# Side-chain swaps in a minibinder against a Nakamurella acetyltransferase

The target is a predicted GNAT-superfamily acetyltransferase from Nakamurella.

Target sequence: MLWSTTQSHPDAARRTIRDPLRAALSPGCVTIPDMTGSKGEHVIEHLEAQRRFRLSVDGAEAAVLDYLERPGVRDVTHTYADPRFRGTGAASELVQRVFDDTRARGLKIVPSCPYIPVWVSRHPDEKDLIAR

Starting binder sequence: SELDEAFEKFFYKYSDKIFYPKEYAKEKGVSPEELKLRDKLKNMFIDAYILYMEGPDEEEVERKFREVKKLFKEIFGED

However plausible they look, all structures and binding effects here are computed, not measured.

## Step 1: p.Tyr24Asp/p.Ile50Glu

Between the starting design and p.Tyr24Asp/p.Ile50Glu, the better predicted binder is the variant. Binder Ile50, in helix 3, lies against target Val118 and Arg122. Glutamate gives up the valine but adds a salt bridge to the arginine, while binder Ile46 picks up target Ser121. Charge pairing is the likely benefit, though the swap at non-contacting position 24 may contribute. This variant becomes the parent sequence.

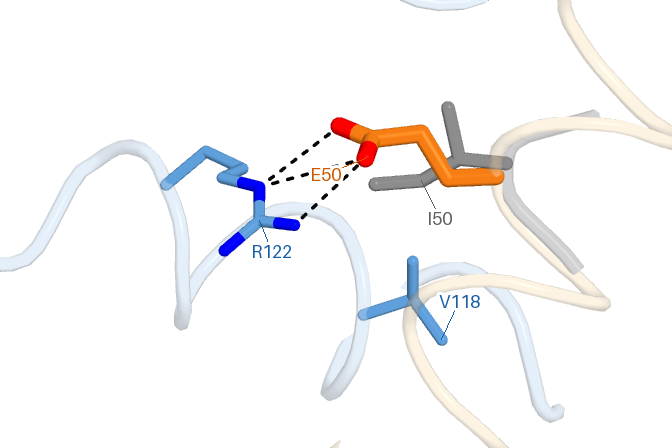
The p.Ile50Glu swap beside target Val118 and Arg122, with the old side chain gray, the new one orange and target residues blue. Dashes in these pictures mark polar contacts in a single prediction; the text follows the consensus of the predictions, so the two can differ.

## Step 2: p.Asp4Glu/p.Ser15Ala

For p.Asp4Glu/p.Ser15Ala, we'd expect stronger binding than the parent sequence's. In helix 1, binder position 4 goes from grazing target Tyr80 to grazing His78, and position 15 has no lasting contact either way. Binder Tyr20 gains target Arg132, while binder Glu54 loses its hydrogen bond to target Tyr115. Both new residues favor helices, which may explain more than the contacts do. Both carry forward.

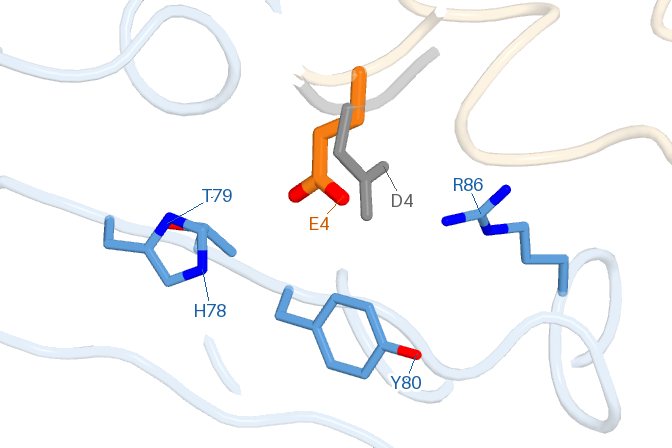
The p.Asp4Glu swap with target His78, Thr79, Tyr80 and Arg86.

## Step 3: p.Glu8Lys/p.Glu23Leu/p.Tyr49Trp

Edited by p.Glu8Lys/p.Glu23Leu/p.Tyr49Trp, the binder is predicted to bind far less strongly. In the parent sequence, Tyr49 nestles against target Pro114, Tyr115 and Val118, Glu8 skims target His78, and Glu23 has no regular partner. The variant cannot be placed reliably and is dropped. Tryptophan may be too bulky here, but its effect is not isolated.

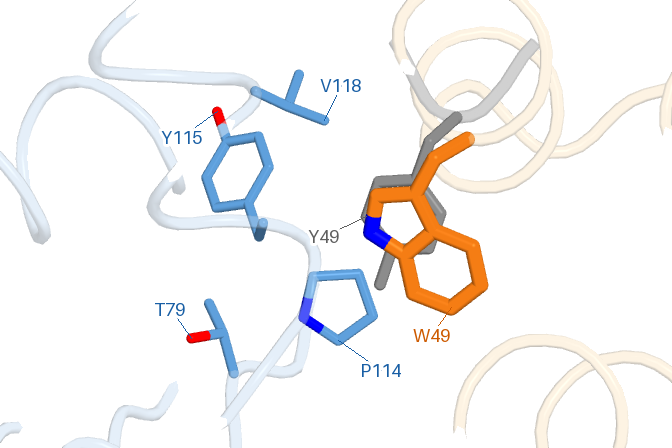
The p.Tyr49Trp swap with target Thr79, Pro114, Tyr115 and Val118.

## Step 4: p.Phe11Asn/p.Glu50Gln

Of the parent sequence and p.Phe11Asn/p.Glu50Gln, the better modelled binder is the parent, by far. Binder Phe11 covers target Ser112, Cys113, Pro114 and Pro117, a largely nonpolar patch that asparagine probably suits poorly. Glutamine at 50 also removes the charge that pairs with target Arg122. No dependable pose emerges, and either loss could be responsible.

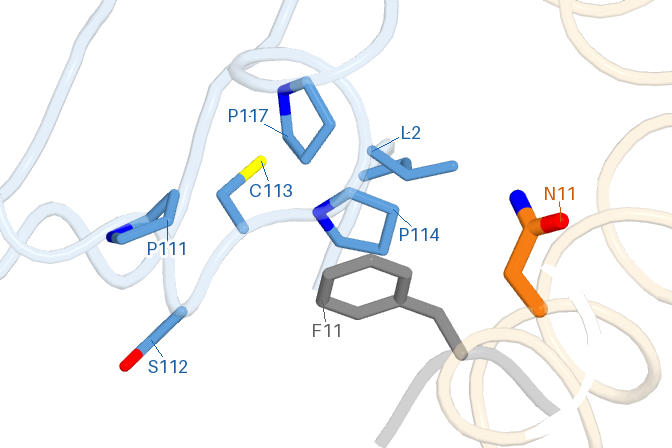
The p.Phe11Asn swap with target Ser112, Cys113, Pro114 and Pro117.

## Step 5: p.Met53Gln

With p.Met53Gln, we'd expect much weaker binding, so the parent sequence stays. Old and new side chains both reach from helix 3 to target Tyr115, although binder Tyr20 loses target Arg132. The likely cost is chemical: a polar amide is harder to bury against an aromatic ring than methionine's thioether.

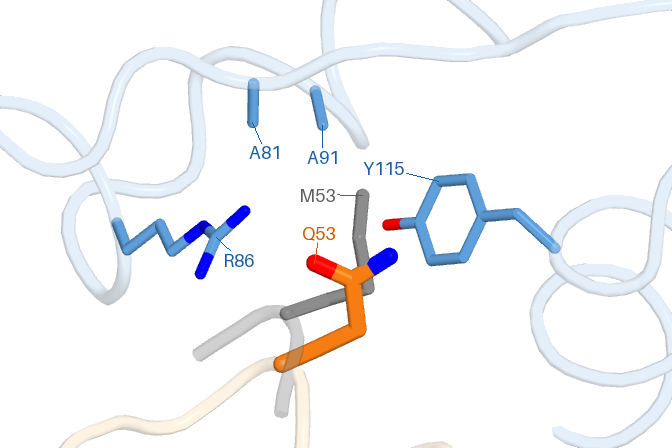
The p.Met53Gln swap with target Ala81, Arg86, Ala91 and Tyr115.

## Step 6: p.Lys28Ala/p.Met53Gln

If the binder carries p.Lys28Ala/p.Met53Gln, its predicted binding falls sharply. Binder position 28, in helix 2, holds no contact before or after. Gln53 again meets target Tyr115, and binder Tyr20 again leaves target Arg132. The alanine apparently cannot offset the glutamine, and neither is kept.

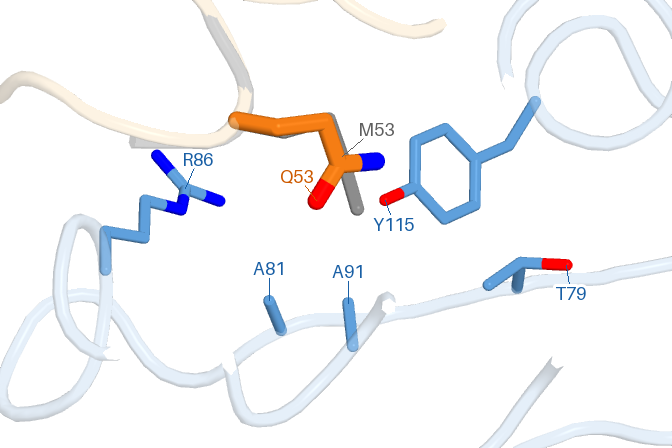
The p.Met53Gln swap near target Thr79, Ala81, Ala91 and Tyr115, with the old binder superposed on the new pose.

## Step 7: p.Glu5Arg/p.Phe11Met/p.Gly55Ser

Comparing p.Glu5Arg/p.Phe11Met/p.Gly55Ser with the parent sequence, the prediction strongly favors the variant. Binder Met11 only brushes target Pro114, where phenylalanine made broad contact, but neighboring Tyr12 now settles onto target Cys113 and Pro114. Binder Glu4 also gains a salt bridge to target Arg86. Ser55, in a binder loop, lightly meets target Arg86 and Gly87, while Arg5 finds no stable partner.

Helix 1 seems to engage better through other residues, though no single swap can take the credit. All three carry forward.

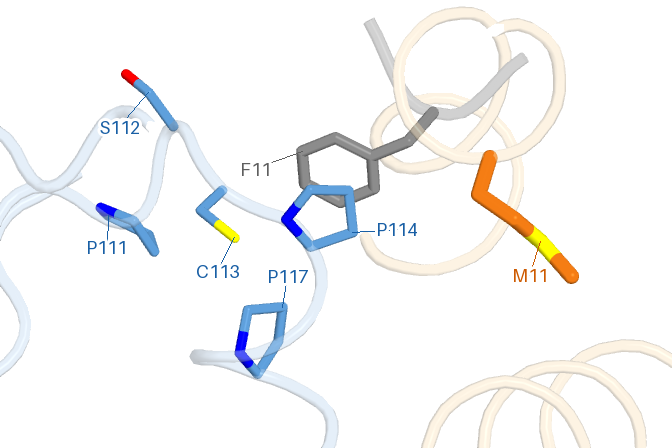
The p.Phe11Met swap with target Ser112, Cys113, Pro114 and Pro117.

## Step 8: p.Tyr14Lys

For p.Tyr14Lys, expected binding is stronger than the parent sequence's. Neither side chain at this helix 1 position consistently reaches the target, so the contacts leave the gain unexplained. Lys14 joins the parent sequence.

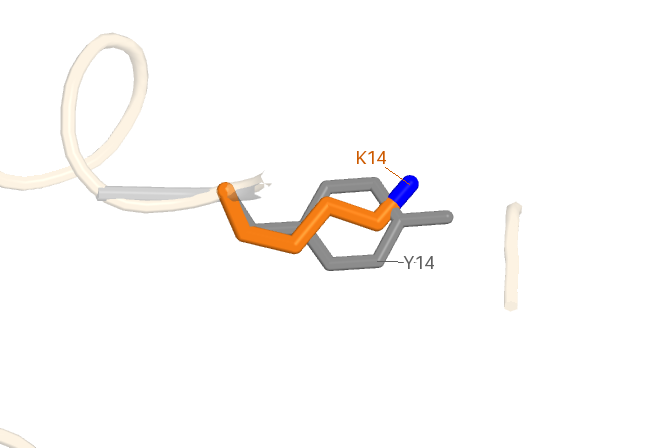
The p.Tyr14Lys swap, with no target residue near enough to draw.

## Step 9: p.Phe45Ile/p.Ile46Leu/p.Glu54Leu

Given p.Phe45Ile/p.Ile46Leu/p.Glu54Leu, the binder is predicted to hold the target far more weakly. Binder Phe45 rests on target Pro114 and Val118, and Ile46 shares that valine. Binder Glu54 hydrogen-bonds to the backbone at target Gly87 and Gly89. Disturbing both patches of helix 3 may be why no convincing pose remains. The parent sequence stands.

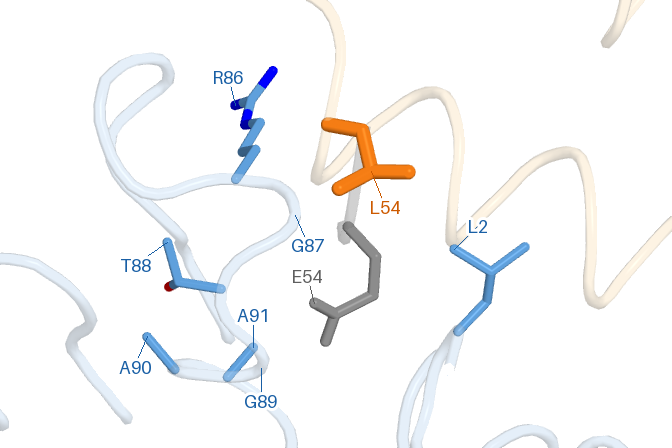
The p.Glu54Leu swap beside the target stretch from Arg86 to Ala91.

## Step 10: p.Glu4Pro/p.Phe45His

Between p.Glu4Pro/p.Phe45His and the parent sequence, the parent is much the better predicted binder. Binder Pro4 loses the salt bridge to target Arg86. His45, smaller and more polar than phenylalanine, leaves target Pro114 and only grazes Val118. Both the lost charge pair and the thinner hydrophobic cover plausibly count.

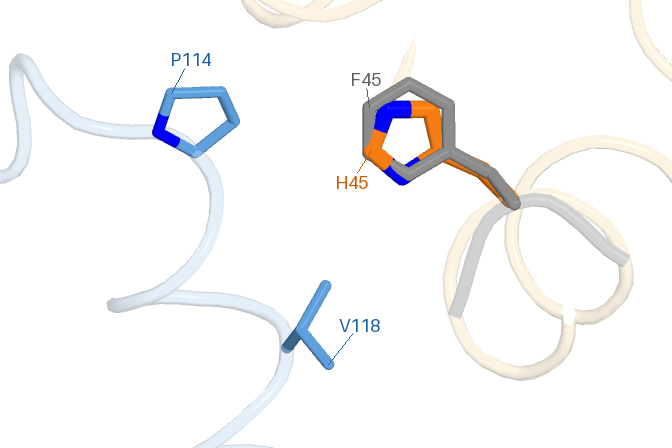
The p.Phe45His swap with target Pro114 and Val118.

## Step 11: p.Asp47Glu/p.Tyr49Ile

For p.Asp47Glu/p.Tyr49Ile, we'd expect weaker binding, and the parent sequence is retained. Binder Glu47 misses the salt bridge aspartate makes with target Arg122. Ile49 keeps tyrosine's target partners, Pro114, Tyr115 and Val118, but binder Phe45 comes off the target and Met53 loses target Ala81. That looser packing may outweigh the gains, which include hydrogen bonds from binder Tyr12 and Glu54 to target Thr79 and Tyr115, respectively.

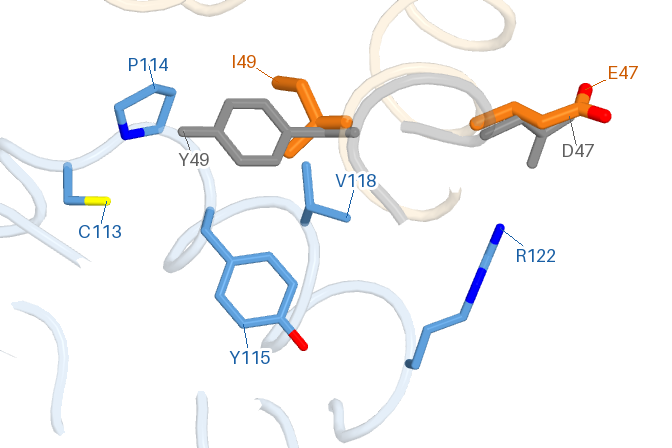
The p.Asp47Glu/p.Tyr49Ile swaps with target Pro114, Tyr115, Val118 and Arg122.

## Step 12: p.Glu8Met/p.Phe45Met/p.Glu54Ser

Edited by p.Glu8Met/p.Phe45Met/p.Glu54Ser, the binder is computed to bind much less tightly. Binder Met8 loses the hydrogen bond to target His78, and Met45 leaves target Pro114 and Val118. Ser54 merely skims target Arg86 and Gly87, without glutamate's hydrogen bonds. The binder shifts, and new contacts, such as its Tyr20 on target Pro117, apparently fail to compensate. The swaps are discarded.

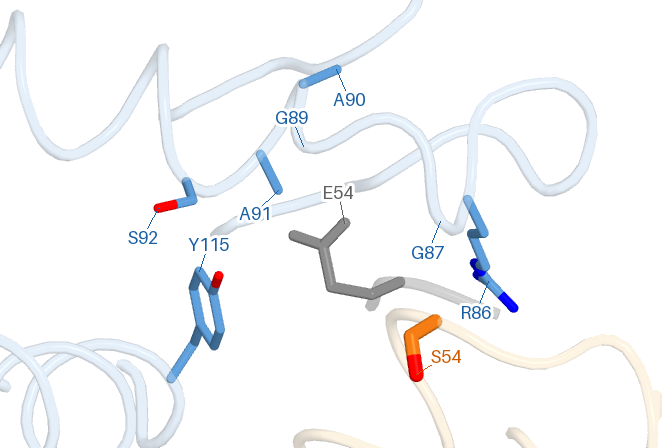
The p.Glu54Ser swap with target Arg86, Gly87, Gly89 and Tyr115.

## Step 13: p.Glu54Ile

Of p.Glu54Ile and the parent sequence, the modelled advantage lies heavily with the parent. Binder Glu54 bonds backbone to backbone with target Gly87 and also hydrogen-bonds to the Gly89 backbone; isoleucine does neither. The pose moves, separating binder Glu4 from target Arg86 and binder Tyr12 from target Cys113 and Pro114. Since a lone swap does all this, Glu54 probably helps position the whole binder.

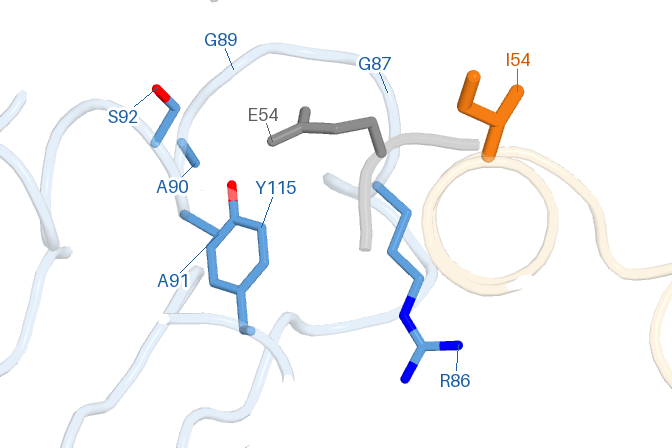
The p.Glu54Ile swap with target Arg86, Gly87, Gly89 and Tyr115.

## Step 14: p.Glu4Arg/p.Glu8Lys/p.Tyr52Thr

With p.Glu4Arg/p.Glu8Lys/p.Tyr52Thr, we'd expect binding far below the parent sequence's. Binder Arg4 lies against target Arg86, putting like charges where a salt bridge was. Lys8 trades target His78 for a hydrogen bond to the Thr79 backbone, and Thr52 loses tyrosine's backbone hydrogen bond with target Arg86. Repulsion is a reasonable suspect, though all three may contribute, and none is kept.

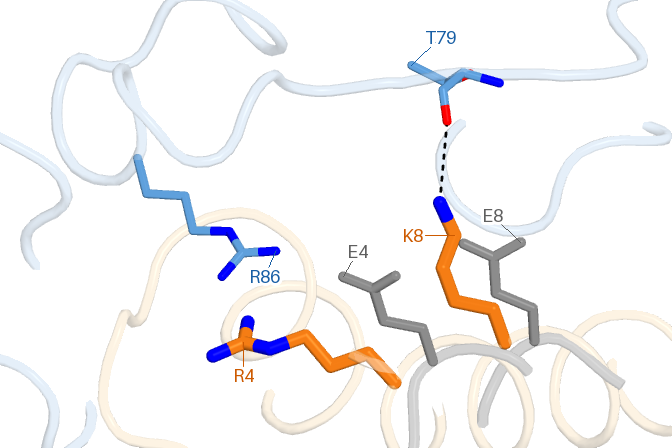
The p.Glu4Arg/p.Glu8Lys swaps near target Thr79 and Arg86, with the old binder superposed on the new pose.

## Step 15: p.Tyr49Leu

If the binder takes p.Tyr49Leu, predicted binding drops steeply, so the parent sequence remains. Without the binder's tyrosine ring against target Pro114, Tyr115 and Val118, no trustworthy pose is found. Hydrophobicity alone seems insufficient. Shape probably matters too, since the variant carrying isoleucine here keeps those contacts, albeit with weaker predicted binding than the parent.

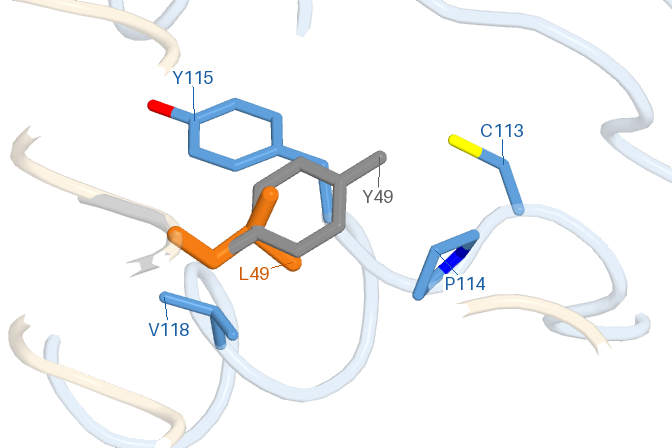
The p.Tyr49Leu swap with target Cys113, Pro114, Tyr115 and Val118.

## Step 16: p.Glu8His/p.Ile46Asn/p.Tyr49Leu

Set against p.Glu8His/p.Ile46Asn/p.Tyr49Leu, the parent sequence is by far the better predicted binder. The swaps replace the glutamate bonded to target His78, put a polar residue where isoleucine covers target Val118, and repeat binder Leu49. Placement is again uncertain. Leucine alone has that effect, so we learn little about the other two.

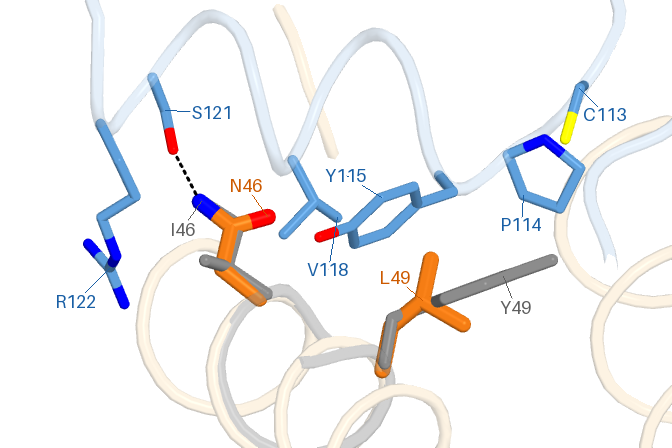
The p.Ile46Asn/p.Tyr49Leu swaps with target Pro114, Tyr115, Val118 and Ser121.

## Step 17: p.Asp47Phe

For p.Asp47Phe, we'd expect binding about level with the parent sequence's. Binder Asp47's salt bridge to target Arg122 disappears, and phenylalanine finds no lasting contact. The bridge looks dispensable, perhaps because binder Glu50 pairs with the same arginine. This also points to p.Tyr49Ile as the likelier cost in step 11. The parent sequence is unchanged.

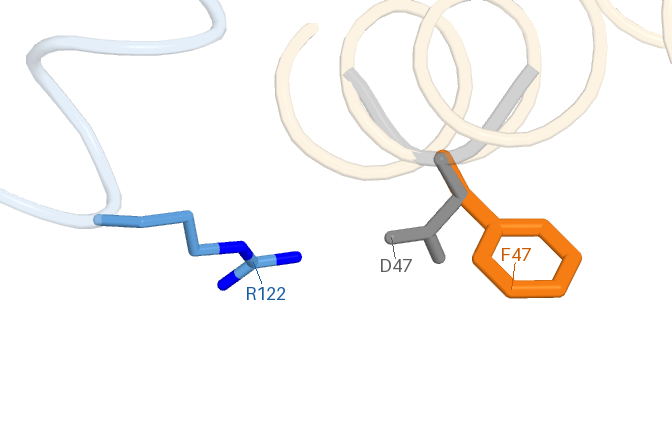
The p.Asp47Phe swap with target Arg122.

## The resulting design and what the target wants

The best design is the one from step 8, carrying p.Asp4Glu/p.Glu5Arg/p.Phe11Met/p.Tyr14Lys/p.Ser15Ala/p.Tyr24Asp/p.Ile50Glu/p.Gly55Ser. It is predicted to bind far better than the start, with a confidently modelled interface.

Final binder sequence: SELERAFEKFMYKKADKIFYPKEDAKEKGVSPEELKLRDKLKNMFIDAYELYMESPDEEEVERKFREVKKLFKEIFGED

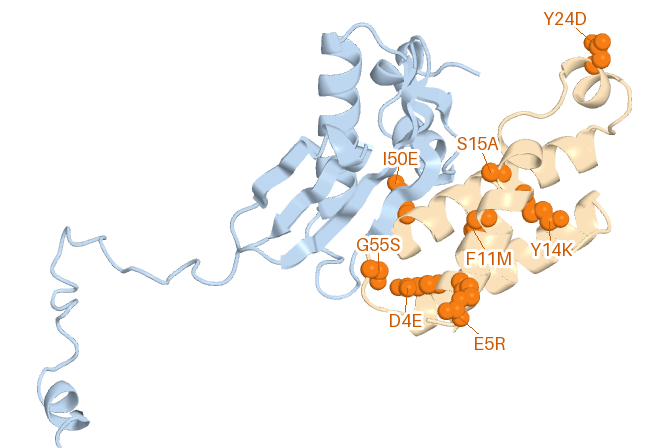
The whole final complex, with the target pale blue, the binder pale orange and side chains that differ from the start as orange spheres.

The predictions favor a fitted hydrophobic face on helix 3: Phe45, Ile46 and Tyr49 over the target's Pro114, Tyr115 and Val118 patch, and Met53 against target Thr79, Ala81, Ala91 and Tyr115. Binder Tyr12, Ala15 and Phe19 extend the cover across target Cys113, Pro114 and Pro117, and binder Tyr20 leans on target Arg132.

Around that core, they favor acidic binder residues: Glu4 for target Arg86, Glu8 for His78, Glu50 for Arg122, and Glu54 for the loop backbone at Gly87 and Gly89. Single swaps make the clearest case for binder Tyr49, Met53 and Glu54, and suggest that position 47 has some freedom.

The changes they most clearly disfavor are leucine at binder position 49, polar glutamine at 53 and nonpolar isoleucine at 54. Combined swaps also argue, less directly, against replacing Phe45 or putting positive charge at 4 and 8.